Student: The target is a putative auto-transporter adhesin head GIN domain-containing protein from Flavobacteriaceae.

Its sequence: MKKYIGFALLGILLISCNTINKKEIRELEEFYKVNLVGNIELHLIKGSKHSIEVMSKNFSDNSNLRTEVRNGELYISNKKECGFCKNPKYIIYLNHSGISNLILTGTISLSSDDKINQKDLVISGVGVISGNLKVSVNNLKFDFNGISNLTVSGYADTSNLKINGIGIINTANLETNRNKKVSEGISLIYK

The starting minibinder: ERRRISPEELFKRFVKRMYKRFKRRGGKNSASFKIFKALYFQFNDDDDDFEEAMGEITPEMLQEFMKSKEAQFFAEEFLKMLERYRRR

Predicted complex (target, then binder):
Amino acid sequence: MKKYIGFALLGILLISCNTINKKEIRELEEFYKVNLVGNIELHLIKGSKHSIEVMSKNFSDNSNLRTEVRNGELYISNKKECGFCKNPKYIIYLNHSGISNLILTGTISLSSDDKINQKDLVISGVGVISGNLKVSVNNLKFDFNGISNLTVSGYADTSNLKINGIGIINTANLETNRNKKVSEGISLIYK
Amino acid sequence: ERRRISPEELFKRFVKRMYKRFKRRGGKNSASFKIFKALYFQFNDDDDDFEEAMGEITPEMLQEFMKSKEAQFFAEEFLKMLERYRRR
């Protein structure tokens, strides 16, 4: 009987660990475009799956983050504002098989742990974006309104970097054949 | 009839609000204030004042701004405004 009591205690411990540390994972339909709105730390993971892992730092309200795929475009946003609540920060690991478009609105920290390997990559949006991006593409287009602080590395045959507002984009480790920089407002694009 | 404010138009309104806030706080010679001033004129399509304001901004000032508490506050306040707009 004491042996079985030990199993029960182990089971309780496992349940407690799962509840506290459980991440919400959602399977997604295939997508190649992402439209993201919110306060988000986005990690892009290249693979064969289409899924999203959602975490929140303040008593995980992961169910308030809406994810929906329509016509190859993944929409990510908050379902509903609760008036006086803080805008929660979400940490997202997005498993994708290839992304050609990122439309980012709000405050976004971007990390491509794997090199984004695409024919074309367009990153656009409004708000505040920071982070790093590793690419291997033919055409890279970056078109942002607001505040940008990015490091872009890898290879782009053609690079078109447009900033409206305030920005620092470090491209010292980005190899290009044709680099067209278009900057409006207050920006520094490092080579 | 007002329908929807695009995220870009919301950002323009936010910039105007933040410029007025930083102007009231003083520190009119600070790097952050000079940068917000230039940003305000850019989004008000005031090209002459924008060019003059840009003349006072150095690369070092921009780098300092990007690491500043003012830039962080700017990002946090924009999120608050974005959330209030999306409540509708």

Tutor: None of these binders has been made or tested, so every structure and binding effect here is a prediction.

Student: What do I35W and L39I in the binder's helix 2 do in the first round?

Tutor: The starting design has no reliable placement on the target, so neither old residue has known contacts. The pair is predicted to impair binding. The variant is just as hard to place, which leaves the cause unexplained, and the start remains the current lead.

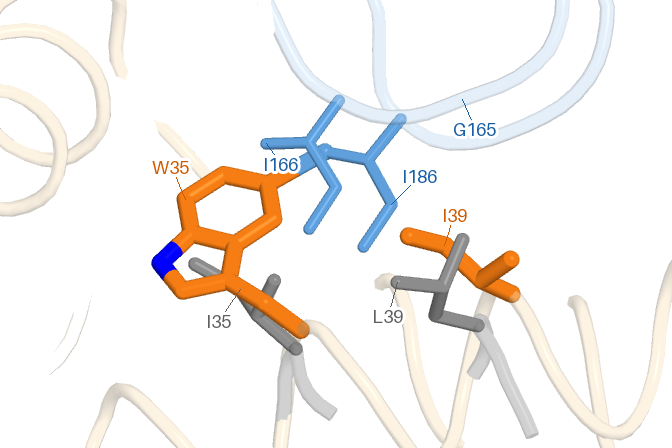
Binder swaps I35W and L39I near target G165, I166 and I186, with old side chains gray, new ones orange and target residues blue. Dashes in these pictures mark polar contacts in a single prediction; the text follows the consensus of the predictions, so the two can differ.

Student: What about L82I and E83R in helix 5?

Tutor: Again, the old residues have no assignable partners. This variant is predicted to bind more weakly and is dropped. It reshapes a hydrophobic side chain and reverses a charge, but without a dependable pose neither can be blamed.

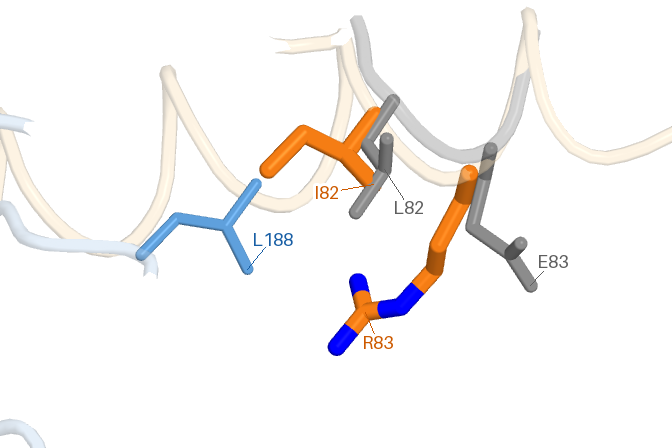
Binder swaps L82I and E83R with target L188, the old binder overlaid on the new pose.

Student: And Q42L in helix 2 with P59D in helix 4?

Tutor: What the glutamine and proline touch is also unknown. Together the swaps are predicted to improve binding, and both enter the current lead. A credible pose emerges, with binder L42 against target G165 and binder D59 against target I168. Leucine may cover the backbone that glycine leaves exposed, and replacing proline may alter helix 4, but their contributions cannot be separated.

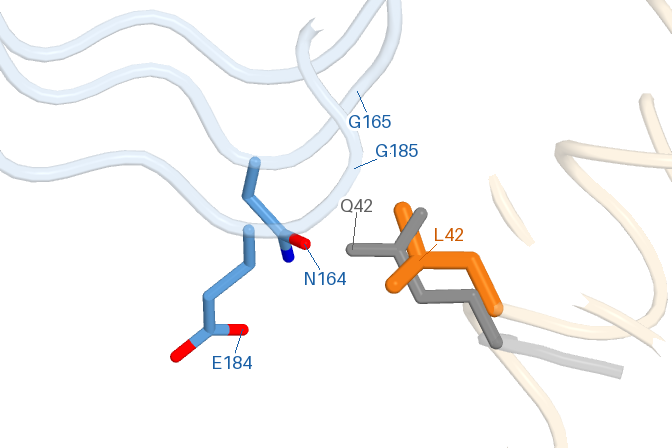
Binder swap Q42L beside target N164, G165, E184 and G185.

Student: How do D59Y and M66S in helix 4 fare?

Tutor: Binder D59 touches target I168, while binder M66 lies across target V128, I147, S148 and N149. The swaps are predicted to impair binding severely, and the pose becomes uncertain. A small, polar serine probably cannot cover methionine's partly hydrophobic patch, though the tyrosine may also contribute.

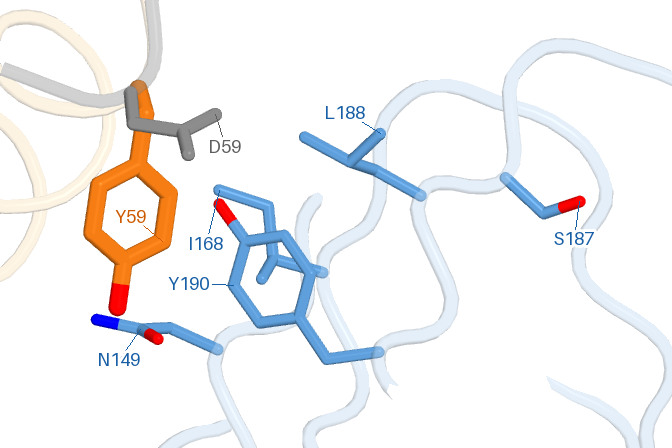
Binder swap D59Y near target I168, L188 and Y190.

Student: What happens with A75T and L79V in helix 5?

Tutor: Binder A75 rests on target T107, and binder L79 on target G38 and N87. The design is predicted to bind more weakly. The threonine adds a hydrogen bond to target T107 and touches target N39, but the shorter valine loses target N87. That lost reach may matter, as may putting two beta-branched residues in a helix.

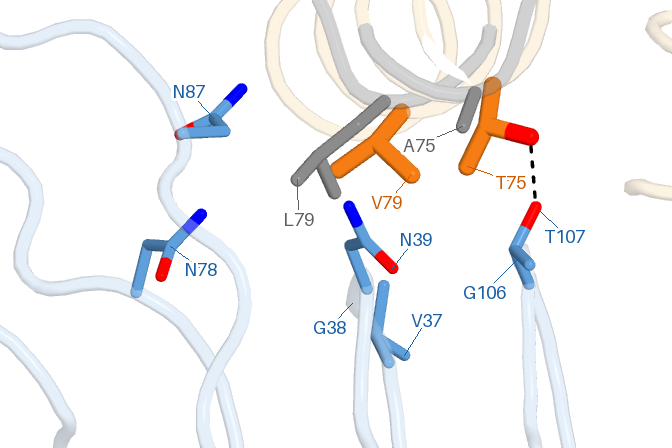
Binder swaps A75T and L79V among target G38, N39, N87 and T107.

Student: Suppose the round pairs L39M with A75N?

Tutor: Binder L39 sits against target I147, G165 and I166, and binder A75 against target T107. This combination is predicted to bind far more weakly, with no trustworthy pose. Flexible methionine may fit the hydrophobic patch less well, or asparagine may crowd the alanine's site.

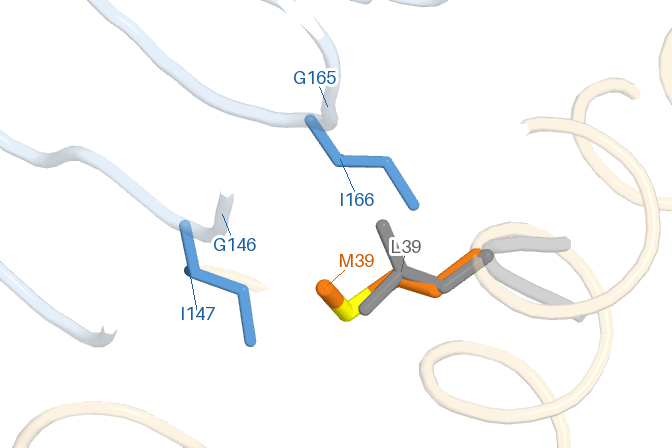
Binder swap L39M near target I147, G165 and I166, the variant overlaid on the earlier pose.

Student: What does D59E do alone?

Tutor: The binder's aspartate contacts target I168. Lengthening it is predicted to improve binding greatly, so E59 joins the current lead. The glutamate touches the same isoleucine, while binder R87 loses contact with target K80. An extra methylene could pack better, and glutamate generally suits helices, but the contacts don't explain so large a gain.

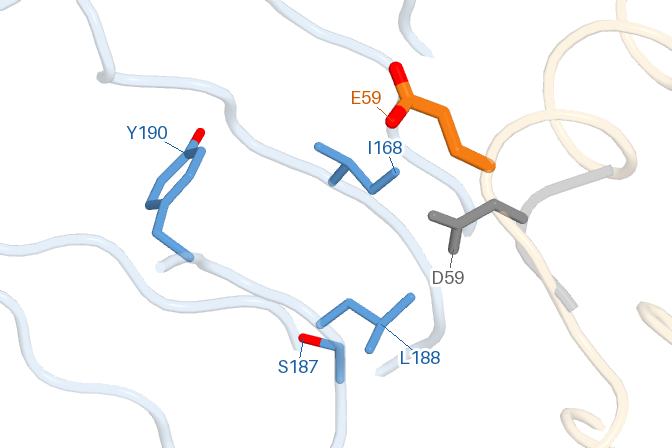
Binder swap D59E beside target I168, S187, L188 and Y190.

Student: And L39I together with E51D?

Tutor: Binder L39 meets target I147, G165 and I166, whereas binder E51, in helix 3, has no lasting partner. The pair is predicted to impair binding sharply, and the binder can no longer be placed reliably. Leucine's exact shape may matter, although aspartate could also destabilize helix 3.

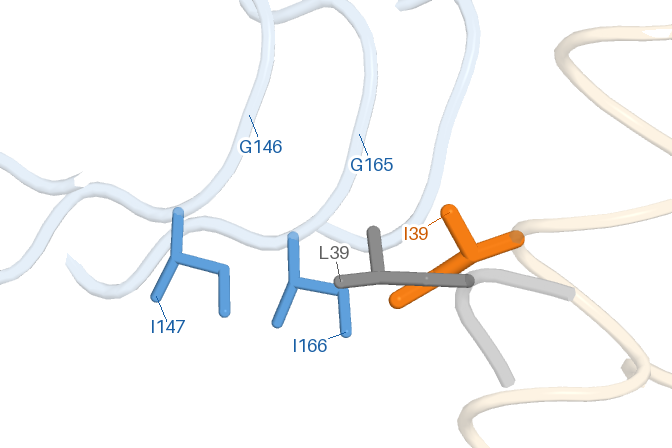
Binder swap L39I with target G146, I147, G165 and I166.

Student: What comes of L62E in helix 4 and F78Y in helix 5?

Tutor: Binder L62 covers target G167 and I168, and binder F78 lies on target G106. The variant is predicted to bind much more weakly. Its new contacts are uncertain, but both swaps put polar groups where nonpolar side chains pack, and burying those groups could be costly.

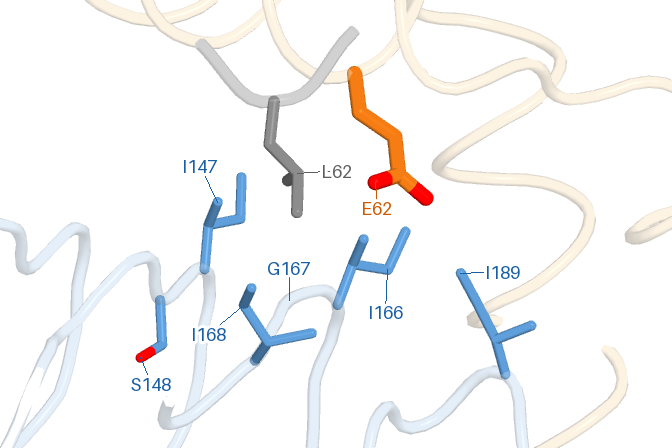
Binder swap L62E near target I166, G167 and I168.

Student: How about F43Y in helix 2 and E83L in helix 5?

Tutor: Binder F43 only grazes target N164, and binder E83 touches and hydrogen-bonds to target N78. With these swaps the design is predicted to bind more tightly, becoming the current lead. The tyrosine leans on target N164 and hydrogen-bonds to the backbone of target G146 and N164. The leucine gives up its predecessor's hydrogen bond but contacts target N78 and E81. Either the added hydroxyl or the removal of a negative charge near target E81 could be responsible.

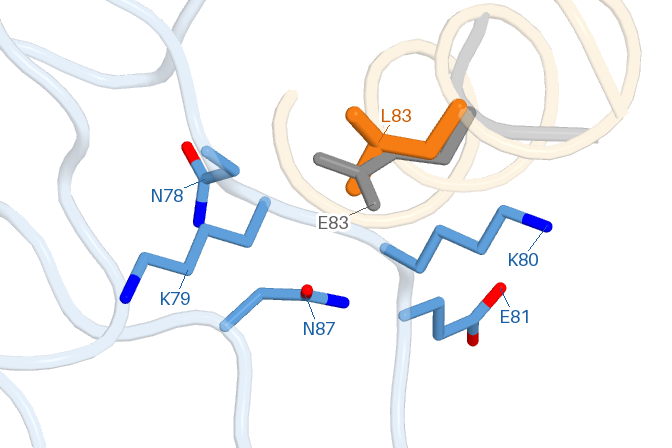
Binder swap E83L near target N78, K80 and E81.

Student: What follows from N29D and K80E?

Tutor: Binder N29 is a loop residue without a consistent contact, and binder K80, in helix 5, touches target E81. These swaps are predicted to impair binding. Binder D29 still has no partner, binder E80 merely brushes target C82, C85 and N87, and binder E76 loses target N87. Repulsion from target E81 is a plausible cause.

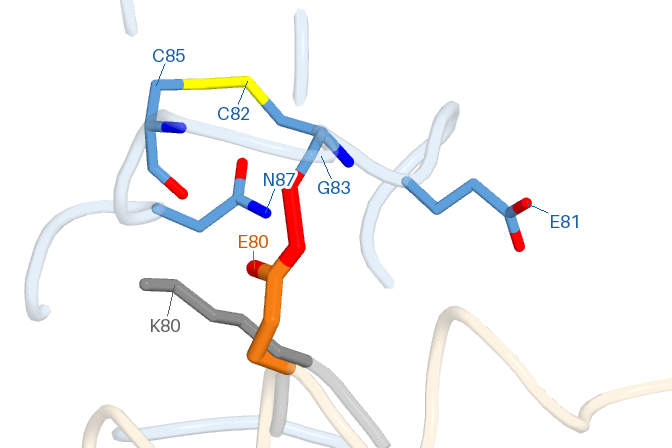
Binder swap K80E beside target E81, C82, C85 and N87.

Student: What about L79F by itself?

Tutor: Binder L79 fits against target G38 and N87. Phenylalanine there is predicted to impair binding heavily. The ring keeps both partners and adds target G106, and binder E59 gains target Y190. However, binder I35, Y43 and E76 lose their packing against target I147, N164 and N87, respectively. The larger side chain seems to disturb the fit elsewhere.

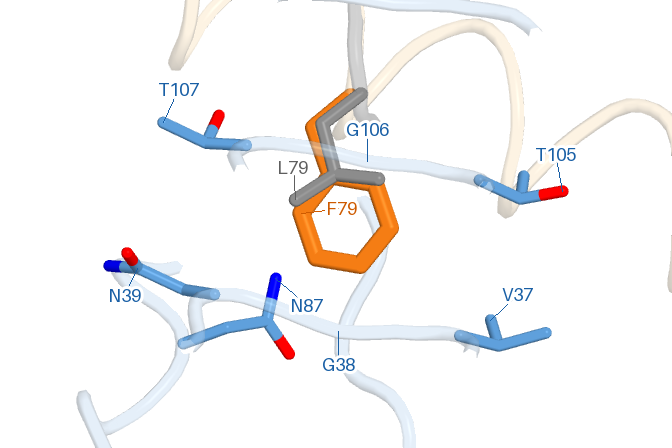
Binder swap L79F near target G38, N87 and G106, the old binder overlaid on the new pose.

Student: And if I57V accompanies L79F?

Tutor: Binder I57, in a loop, skims target I166, while binder L79 still has target G38 and N87. This design too is predicted to bind far more weakly. The valine has no stable contact, and the ring meets target G38, N39, N78 and P88. Once more binder E59 gains target Y190 and binder I35 loses target I147, which supports the idea that the ring is too bulky.

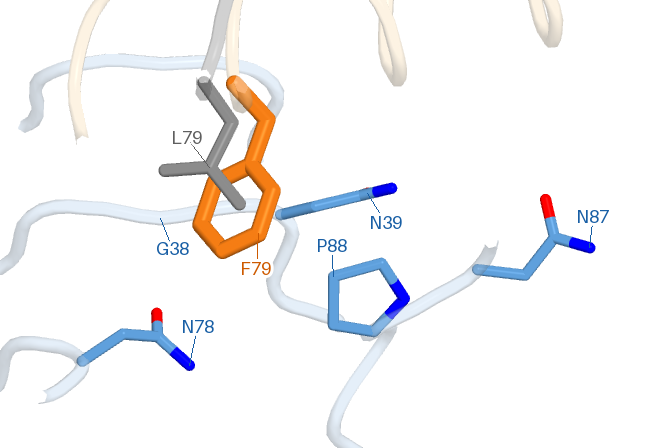
Binder swap L79F among target G38, N39, N78 and P88.

Student: What does A71L in helix 5 do?

Tutor: Binder A71 makes no persistent contact. Leucine is predicted to improve binding and is carried into the current lead. It reaches target I147, and the pose shifts. In helix 1, binder P7 gains target N145, and binder F11 moves from target V126 and G127 to I147 and G165. Binder I35 loses target I147. The new hydrophobic contact probably helps, though the rearrangement may share the credit.

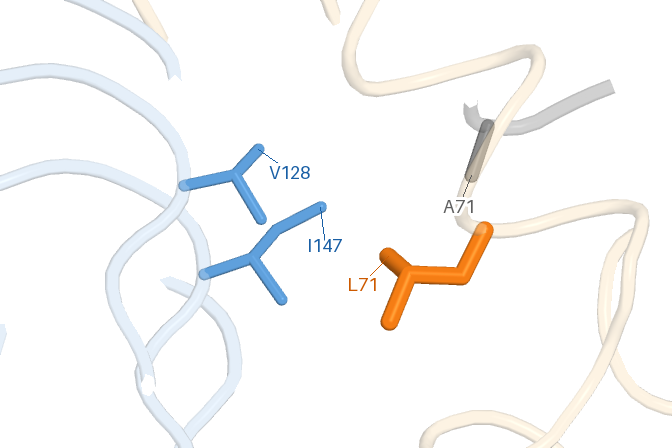
Binder swap A71L with target V128 and I147.

Student: How does E8T in helix 1 turn out?

Tutor: Binder E8 lies close to target E184, another negative charge. Predicted binding is essentially unchanged, so the current lead keeps E8. Threonine removes that pairing and hydrogen-bonds to target N145, but the benefit may be small or offset by its poorer fit in a helix.

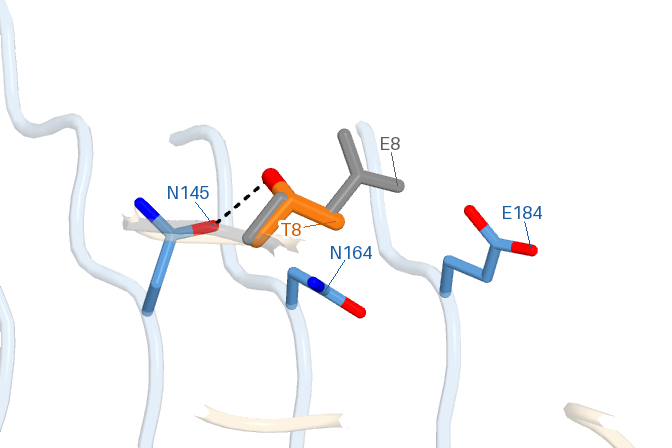
Binder swap E8T near target N145, N164 and E184.

Student: And F65W in helix 4?

Tutor: Binder F65 presses against target I147 and I166. The variant is predicted to bind about as tightly, and F65 stays. Tryptophan touches the same isoleucines, suggesting that phenylalanine already covers them adequately.

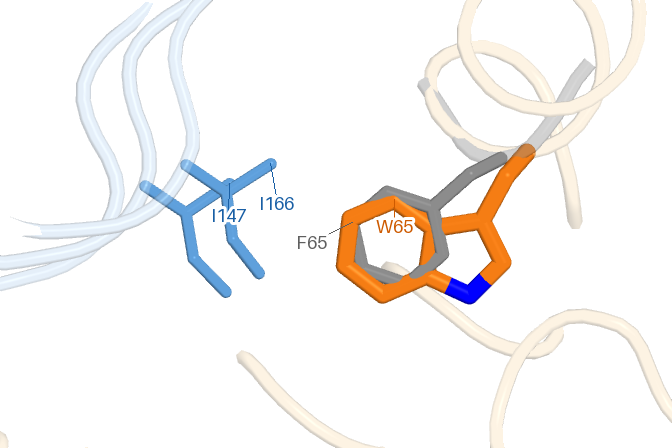
Binder swap F65W beside target I147 and I166.

Student: Which design is best overall?

Tutor: The one carrying Q42L, F43Y, P59E (by way of D59), A71L and E83L. It has a confidently modelled interface and is predicted to bind far more tightly than the start.

Its sequence: ERRRISPEELFKRFVKRMYKRFKRRGGKNSASFKIFKALYFLYNDDDDDFEEAMGEITEEMLQEFMKSKELQFFAEEFLKMLLRYRRR

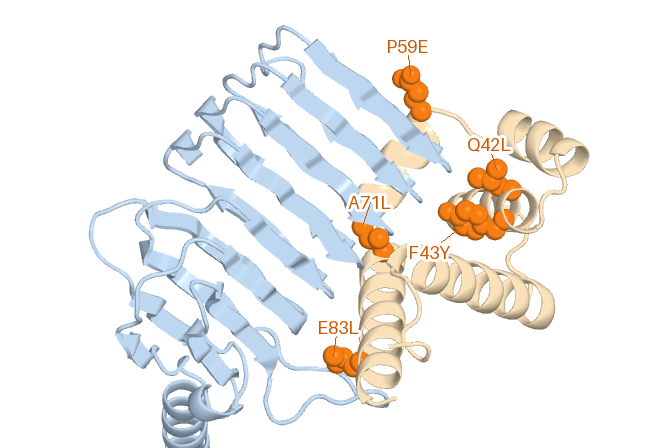
The whole final complex, with the target pale blue, the binder pale orange and side chains that differ from the start as orange spheres.

Student: So what does this target want from a binder?

Tutor: The predictions favor hydrophobic side chains laid over the target's glycine- and isoleucine-rich strands. Binder F11, L39, F65, M66 and L71 cover the patch around target I147 and I166, while binder L62 meets target I186 and L188. Binder A75, F78, L79 and L82 extend the interface across target T107, V126 and G38.

Around that core, they favor glutamate over aspartate at binder position 59, which ends up against target L188. Binder L42, Y43, K80 and L83 are favored too, though only through paired swaps, and the tyrosine's hydrogen bonds are not evident in the final pose.

The clearest thing to avoid is phenylalanine at binder position 79. Paired swaps also argue against replacing binder L39, putting polar residues at binder positions 62, 66 or 75, and placing acids near target E81. Throughout, the predictions appear to favor overall fit above any one added contact or hydrogen bond.